# Side-chain swaps in a minibinder against an AsnC family regulator

The target was a bacterial AsnC family transcriptional regulator.

Target sequence: MDDSVCHIDDIDRSILRKLQLDARASYLEIARELGVSGGTIHARLVRMRDEGLVVGSRLVLDPARLGYSVVAFIGLKLVKAHDCGGLMNKLATIPEVLNVHYTTGAYSLFIKIMARTMKDLHALLFDRLQGFDEIQSTETFIVLDTSLDRDIAP

Starting binder sequence: GKLTKKERILLEAAEFVELFAEYVKKYGIKIEARFTISDSDGDFSFSFSDDKEEVEENLKRVRKAIEKFKKKE

The predicted pose of the binder on its target:
Amino acid sequence: MDDSVCHIDDIDRSILRKLQLDARASYLEIARELGVSGGTIHARLVRMRDEGLVVGSRLVLDPARLGYSVVAFIGLKLVKAHDCGGLMNKLATIPEVLNVHYTTGAYSLFIKIMARTMKDLHALLFDRLQGFDEIQSTETFIVLDTSLDRDIAP
Amino acid sequence: GKLTKKERILLEAAEFVELFAEYVKKYGIKIEARFTISDSDGDFSFSFSDDKEEVEENLKRVRKAIEKFKKKE
């Protein structure tokens, strides 16, 4: 248990916060702002990567600028409530599916999707999901507004 | 008047549910599908299954909701 948790200090937290805002931020500028050497920034990042805390970086896109105007969540009740592995694999092949969660509660799977149009949402539901024998029923929740979307703070 | 951004999305969602219902009438449906659309008056749930009478009732309900939004527009 303790070996799986990475221990970080306030300098580590400050480095991570700055790089979470801009992964291309200059290490020398971060070092200057924190009052440490560039070598210190480098060494701490190497350690945090080696320990598995920092796993990578990616570009963050605004989906609306790409024409993704529809955001929805779909709750999936399964025919066999605990037999979800094959379905998870099938869902992973659908580009519009962004998150798949195996949950307690009313649904076995709770998924997040984005589609460009309501017509594309229809195609997902009618042409794709209707073909999955594992699914007993679906419930679709169309998102009216996303007021907060952020990463966990270190 | 003019629809808010949220009301415009709700209208588009209602029009989507109407399209889905028309497909269910024509082709049938294997997996029950539910849709919940919220507004200031509460939640509107639409359920589509192989029960043809339920599909017709829900199609009528969604068309009424669409007319309500279009009258405000």

All structures were predicted, and every effect on binding was judged from those models rather than measured.

## Step 1: E32K+R34A

The binder with E32K+R34A was predicted to roughly match the starting design, which was retained. Binder loop residue 32 kept its backbone hydrogen bond to target Thr138. In the binder's first strand, Ala34 lost the arginine's salt bridge to target Glu139 but still bonded to Thr138 and Thr140. This strand pairing uses main-chain atoms, which may explain the tolerance.

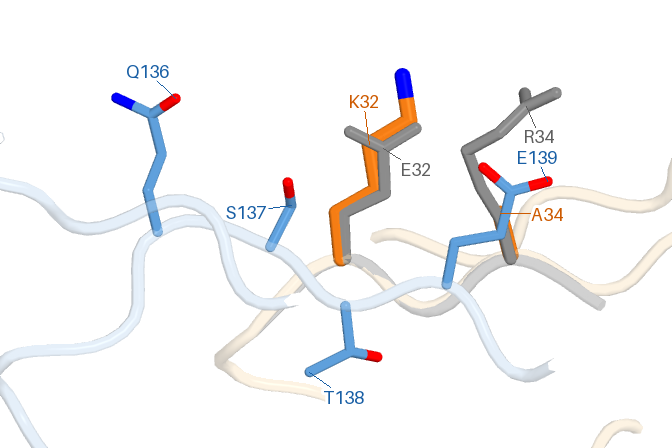
R34A and E32K near target Gln136 to Glu139, with old side chains gray, new ones orange and target residues blue. Throughout, dashed lines are the polar contacts of just the one model drawn; a bond that most other predictions lack is treated as absent in the text.

## Step 2: L10Y+A13E+Y23M

L10Y+A13E+Y23M, all in the binder's first helix, made little predicted difference and was not kept. Tyr10 only grazed target Leu144, against which Leu10 had packed, but Glu13 now reached it. Met23 kept the tyrosine's contact with target Phe126 and lost His122, while binder Tyr27 gained Phe126. The gains and losses may have balanced.

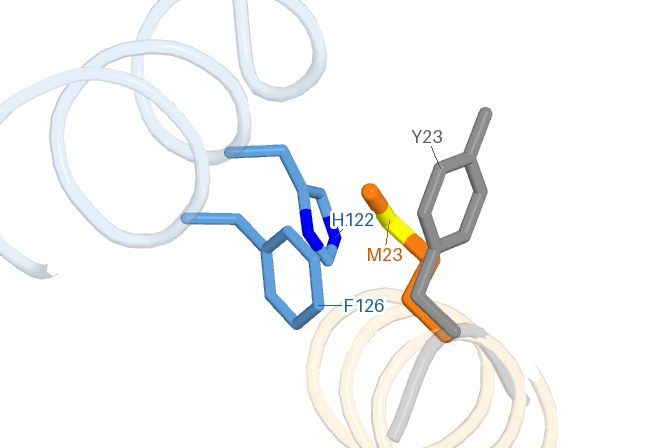
Y23M beside target His122 and Phe126.

## Step 3: A13V+F16L+I31F

According to the model, A13V+F16L+I31F impaired recognition of the target, and it was dropped. Val13 gained packing on target Ile142, but Leu16 lost the phenylalanine's contacts with Met118 and Leu125. In the binder loop, Phe31 added target Leu129, Gln136 and Thr138 to the isoleucine's partners, Gln130, Ile135 and Ser137. Poorer coverage of the target helix or crowding at the loop could have been responsible.

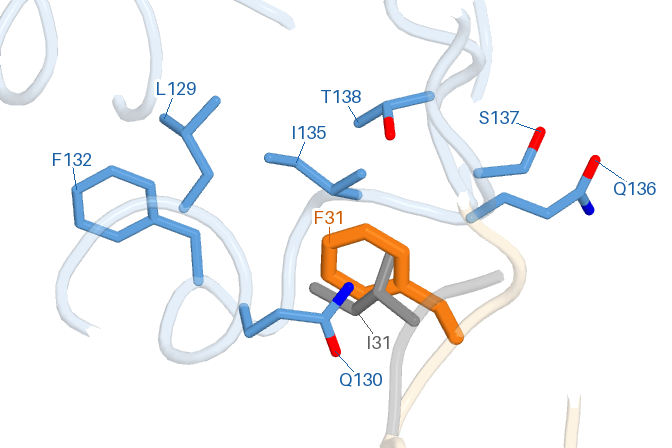
I31F among target Leu129, Gln130, Ile135 and Ser137.

## Step 4: F20A+Y23V+I31A

When F20A+Y23V+I31A was introduced, predicted binding declined. Each swap shortened a binder side chain: Ala20 lost target His122 and Leu125, Val23 lost Phe126, and Ala31 no longer packed against Gln130 or Ser137. A new backbone hydrogen bond from binder Glu32 to target Gln136 apparently did not make up for the reduced burial.

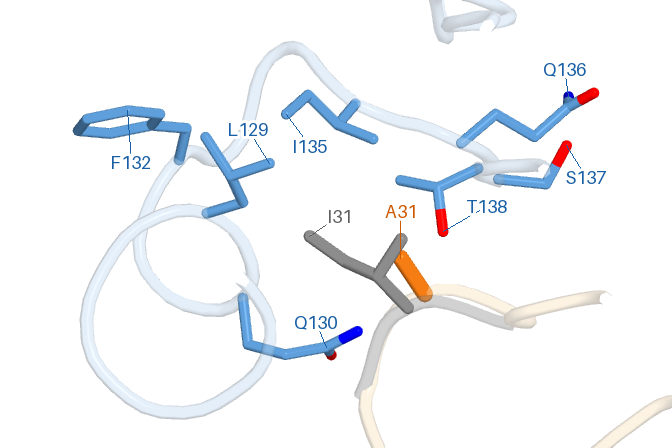
I31A near target Gln130, Ile135 and Ser137.

## Step 5: L10Y+A13W+I29T

With L10Y+A13W+I29T, modelled binding was essentially unchanged, so the starting design stood. Binder Trp13 lay against target Met118, Thr140 and Ile142, where alanine had made little contact, and Tyr10 preserved the packing on Leu144. In the loop, Thr29 replaced packing on target Gln130 with a hydrogen bond, while binder Ile31 lost its backbone bond to that residue. The added bulk fitted, but the combination gained nothing.

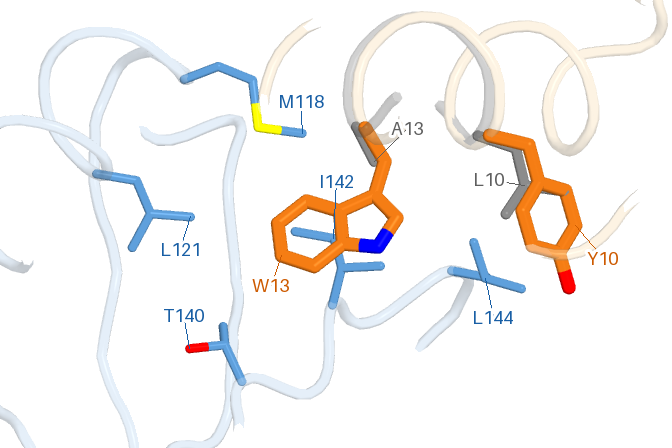
A13W and L10Y near target Met118, Thr140, Ile142 and Leu144.

## Step 6: L10V+E32Q

Once L10V+E32Q was in the sequence, predicted affinity stayed about the same, and the swaps were not adopted. The smaller binder Val10 still reached target Leu144, and Gln32 kept the backbone bond to Thr138. As in step 1, position 32 appeared not to need a negative charge.

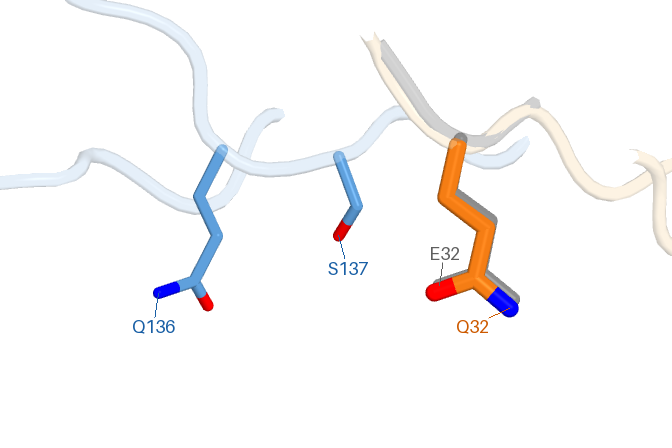
E32Q beside target Gln136 and Ser137.

## Step 7: I29T+R34L+F35Y

The binder with I29T+R34L+F35Y was predicted to fall far short of the starting design, and no reliable complex emerged. Leu34 could not form the salt bridge to target Glu139, and Tyr35 added a hydroxyl to a ring that had packed on Leu125 and Thr140. Since Thr29 and the loss of that bridge had each been tolerated earlier, the hydroxyl was a plausible but unproven cause.

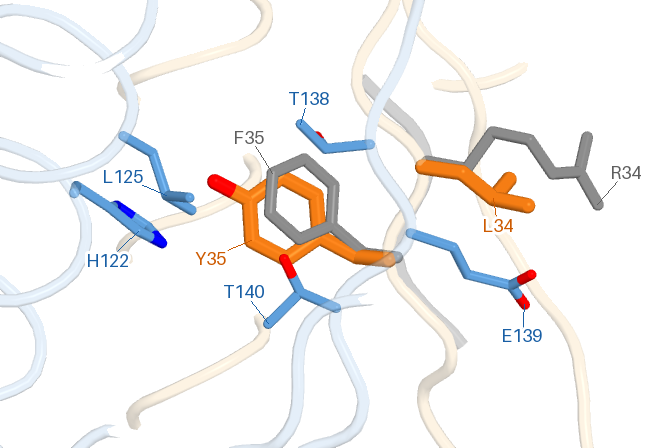
R34L and F35Y near target Leu125, Thr138, Glu139 and Thr140.

## Step 8: Y23R+I37L+S38Q

Y23R+I37L+S38Q was a predicted improvement and gave the best design so far. Binder Arg23 retained the tyrosine's packing on target His122 and Phe126 and added a salt bridge to Asp127. Arginine can lay its hydrocarbon stem against rings while its charged tip reaches an acid.

Strand residue 37 still had no stable target contact, residue 38 still only brushed Leu144, and binder Arg34 came near the like-charged target Lys77. The new bridge was the likeliest benefit, although it was not tested alone.

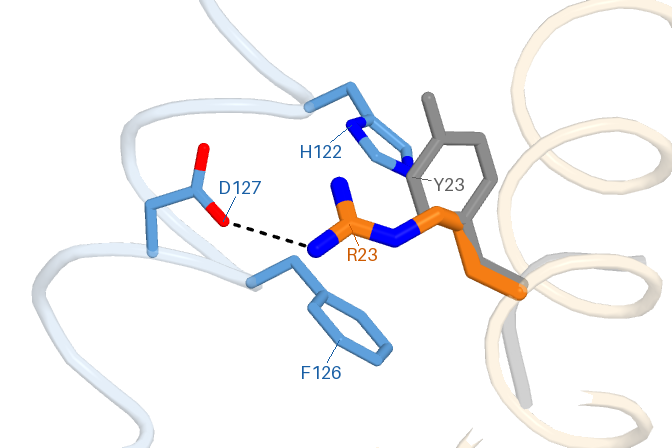
Y23R beside target His122, Phe126 and Asp127.

## Step 9: L19G+I31M+Q38H

In the model, L19G+I31M+Q38H weakened recognition relative to the best design so far. Binder Gly19 gave up most of the leucine's contact with target His122, and glycine also tends to destabilize helices. Met31 packed on target Leu129, Gln130 and Thr138 but lost Ile135, Ser137 and the backbone bond to Gln130. The salt bridge between binder Lys30 and target Asp133 disappeared too, while His38 remained peripheral.

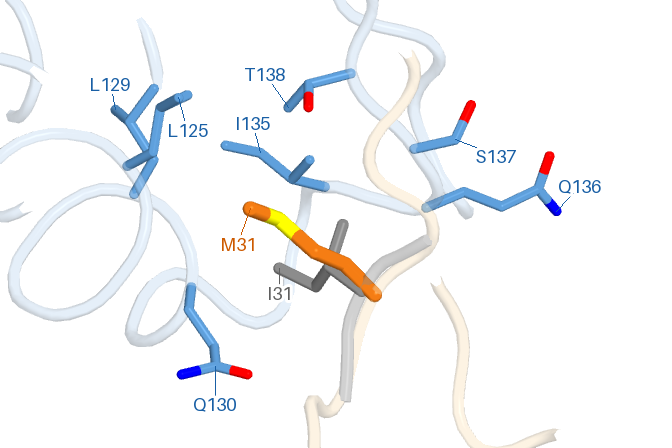
I31M among target Leu129, Gln130, Ile135 and Thr138.

## Step 10: A13Y+I31H+A33L

When A13Y+I31H+A33L was added to the best design so far, computed binding declined. Binder Tyr13 packed on target Met118 and Ile142 and hydrogen-bonded to the Thr140 backbone. His31 kept the isoleucine's contacts and added a hydrogen bond to Gln130, which Leu33 also reached. Binder Leu19 lost its packing on target His122, but the contacts otherwise did little to explain the decline.

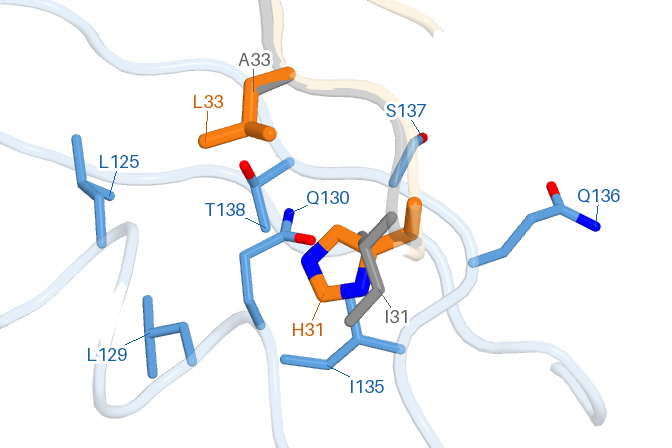
I31H and A33L near target Gln130, Ile135, Ser137 and Thr138.

## Step 11: K6M+E12L+F16K

With K6M+E12L+F16K, predicted binding deteriorated sharply, and the binder could not be placed with confidence. In its first helix, Lys6 had been marginal to the interface and Glu12 had rested on target Met118, whereas Phe16 had covered Met118, Leu121, His122 and Leu125. A charge on that largely nonpolar patch was probably costly.

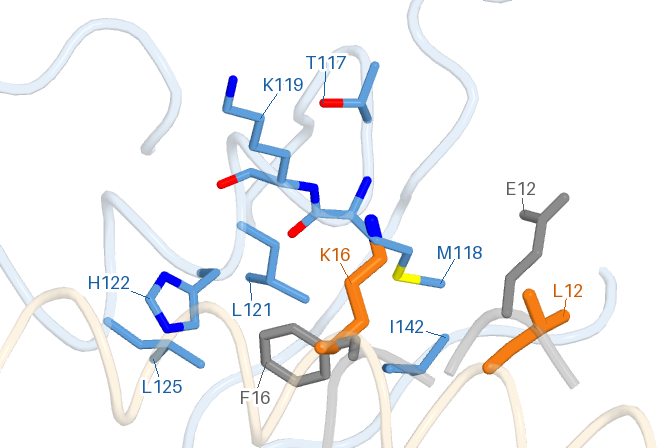
F16K and E12L, laid onto the earlier design's pose, near target Met118, Leu121, His122 and Leu125.

## Step 12: A13D+F16N+A33K

Once A13D+F16N+A33K was in place, expected affinity was far lower, again without a dependable pose. Binder Asn16 offered a short polar group to the patch that phenylalanine had covered. Asp13 and Lys33 put charges where alanines had lightly touched target Met118 and Ile142, and Thr138, respectively. The cost of stripping water from these groups may have contributed.

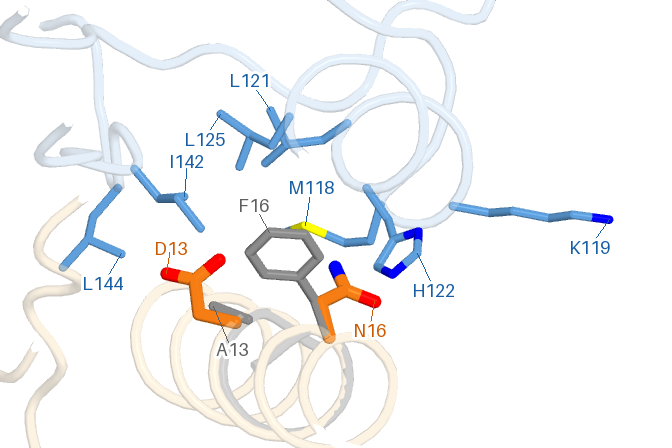
F16N and A13D, laid onto the earlier design's pose, near target Met118, Leu121, Leu125 and Ile142.

## Step 13: E12R+A13K+I31M

The binder with E12R+A13K+I31M was predicted to perform far worse than the best design so far, and its placement was uncertain. Arg12 and Lys13 brought long, positive side chains to the region facing target Met118, while Met31 replaced the isoleucine that had nestled against Ile135. Glu13 had been tolerated in step 2, so the mere presence of a charge there seemed an insufficient explanation.

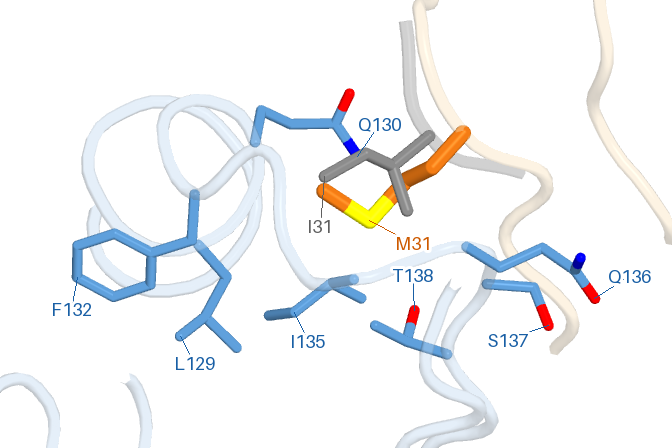
I31M near target Gln130, Ile135 and Ser137.

## Step 14: R23L+G28Y+Q38W

R23L+G28Y+Q38W caused a large predicted impairment. Binder Leu23 still packed on target His122 and Phe126 but could not bridge to Asp127. Trp38 gained packing on Leu144, and Tyr28 made no lasting contact where glycine had grazed Phe126. Earlier designs had managed without the bridge, so replacing a flexible loop glycine may also have mattered.

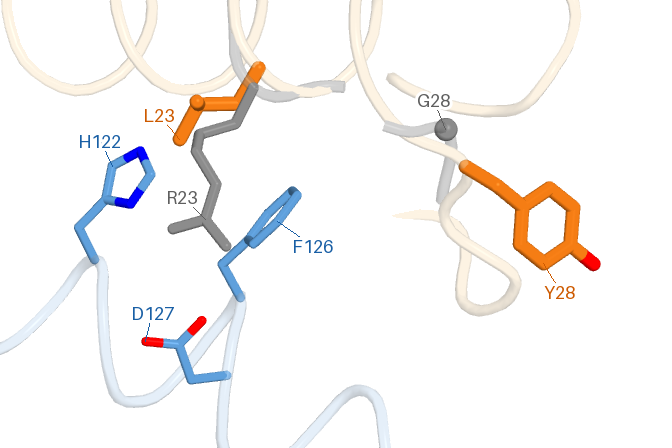
R23L and G28Y near target His122, Phe126 and Asp127.

## Step 15: I9M+F16M

According to the model, I9M+F16M enhanced recognition, and the variant became the best design so far. Binder Met9 packed on target Met118 and Ile142, where Ile9 had contacted Leu144. Met16 preserved the phenylalanine's contacts with Met118, Leu121, His122 and Leu125, and binder Ala13 settled against Met118. Flexible, nonpolar methionines may have let the helix fit this surface more closely, though their separate contributions were unresolved.

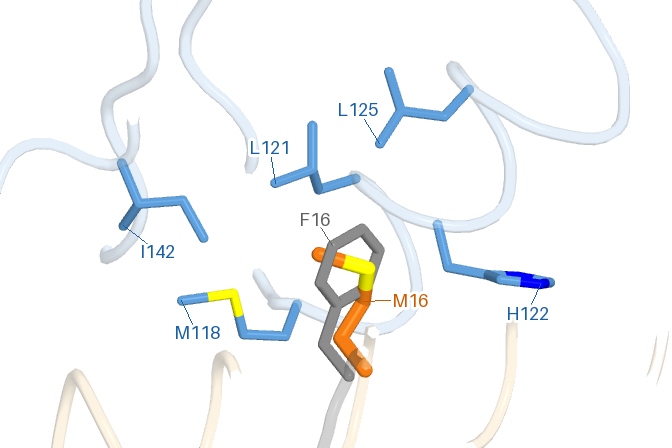
F16M among target Met118, Leu121, His122, Leu125 and Ile142.

## Step 16: V24T+E32P+T36V

When V24T+E32P+T36V was introduced, predicted binding improved, and all three swaps were carried forward. Binder Val36 traded the threonine's hydrogen bond to target Glu139 for packing on Glu139 and Phe141, and its backbone paired with Thr140. Valine suits a strand and is more hydrophobic than threonine.

Pro32 kept the backbone bond to target Thr138 and may have stiffened the loop, while residue 24 remained in slight contact with Phe126. Elsewhere, binder Ile29 gained Phe126 and Met16 lost Leu125.

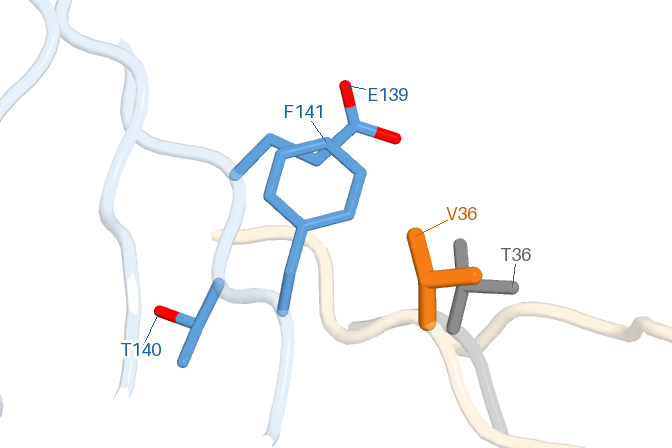
T36V beside target Glu139, Thr140 and Phe141.

## Step 17: I31F+P32V

With I31F+P32V, modelled binding fell far below that of the best design so far, and no credible pose was found. Binder Ile31 had packed on target Gln130, Ile135 and Ser137, and Pro32 had bonded to Thr138. Position 32 had accepted several side chains, whereas Phe31 had already accompanied a decline, so the bulky ring was the more likely cause.

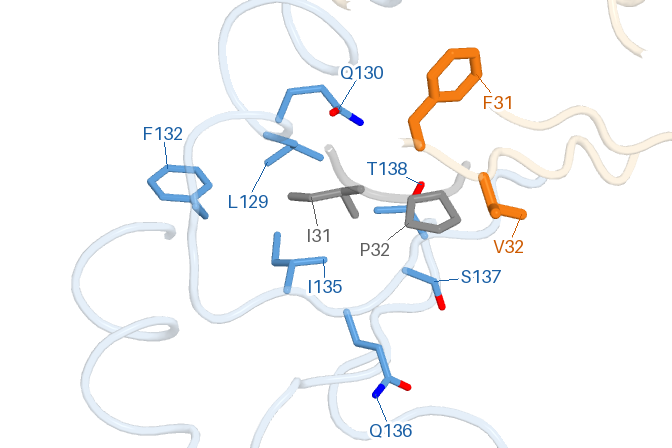
I31F and P32V, laid onto the earlier design's pose, near target Gln130, Ile135, Ser137 and Thr138.

## Step 18: A13W+M16Y+R34N

Once A13W+M16Y+R34N was in the sequence, predicted affinity was lower. Binder Trp13 reached beyond target Met118 to Val70, Leu121 and Ile142, and Tyr16 regained Leu125 and hydrogen-bonded to His122. Asn34 replaced the Glu139 salt bridge with a hydrogen bond. However, binder Met9 lost Ile142, Leu19 lost His122, and Arg23 lost its bridge to Asp127, suggesting that the two rings together displaced the helix.

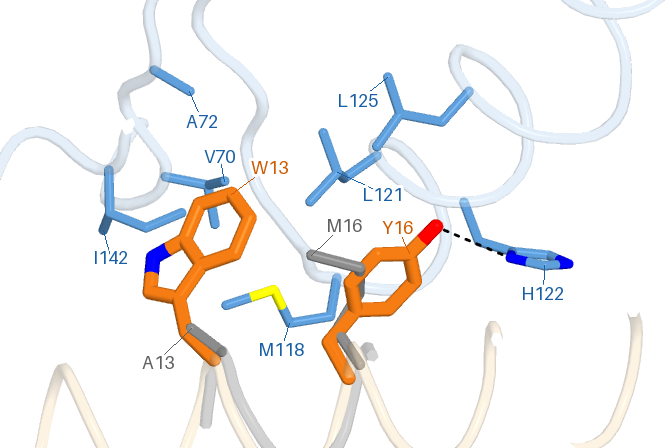
M16Y and A13W among target Val70, Met118, Leu121, His122 and Ile142.

## Step 19: R23K+I31E

The binder with R23K+I31E was predicted to bind far less well than the best design so far. Despite its positive charge, Lys23 lost target Asp127 and His122, keeping only Phe126. Glu31 retained the isoleucine's contacts and added a hydrogen bond to the target Gly131 backbone, but placing a carboxylate beside Ile135 probably carried a cost.

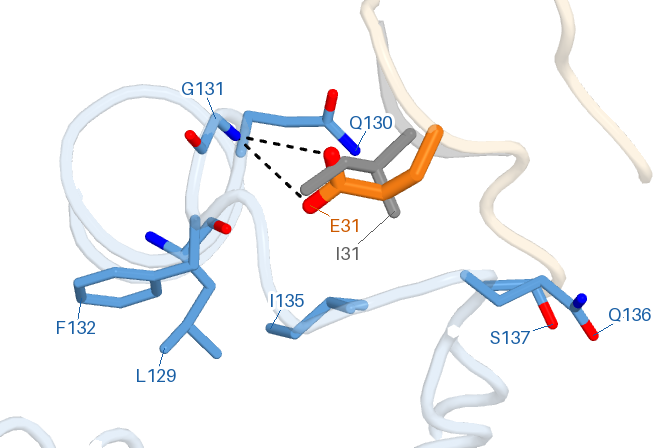
I31E near target Gln130, Gly131, Ile135 and Ser137.

## Final design

The best design overall came from step 16 and carried I9M+F16M+Y23R+V24T+E32P+T36V+I37L+S38Q. Its interface was modelled with confidence, and its predicted binding was far better than that of the starting design.

Final binder sequence: GKLTKKERMLLEAAEMVELFAERTKKYGIKIPARFVLQDSDGDFSFSFSDDKEEVEENLKRVRKAIEKFKKKE

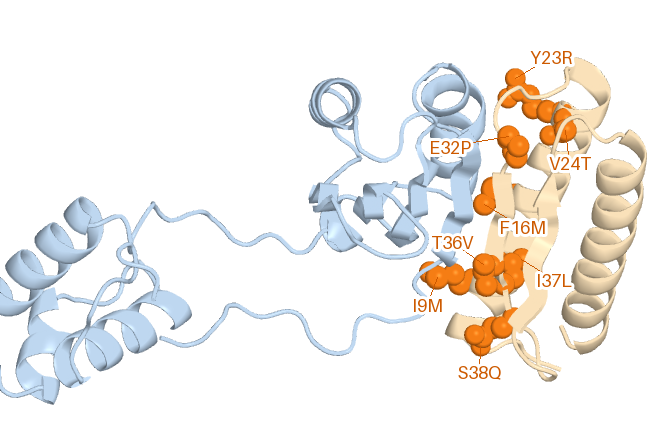
The whole final complex, with the target pale blue, the binder pale orange and side chains that differ from the start as orange spheres.

## What the predictions favored

Against the target helix running from Met118 to Phe126, the predictions favored a largely nonpolar binder helix: methionine or phenylalanine at 16, flanked by Ala13, Leu19 and Phe20. Met9 and Leu10 extended this face to target Ile142 and Leu144. At binder position 23, arginine was preferred, as the only residue tried that both packed on the target's rings and bridged to Asp127.

Along target Thr138 to Phe141, the models favored backbone pairing through binder residues 32, 34 and 36, with hydrophobic Phe35 and Val36. In the preceding loop, Lys30 bridged to target Asp133 and Ile31 sat against Gln130, Ile135 and Ser137. Every variant that replaced Ile31 fared worse, although each carried other swaps. Binder positions 10 and 32 were more permissive.

The predictions argued against replacing Ile31 or Arg23, putting lysine or asparagine at 16, pairing large rings at 13 and 16, and trimming the helix's packing residues. Additional contacts alone did not reliably improve predicted binding.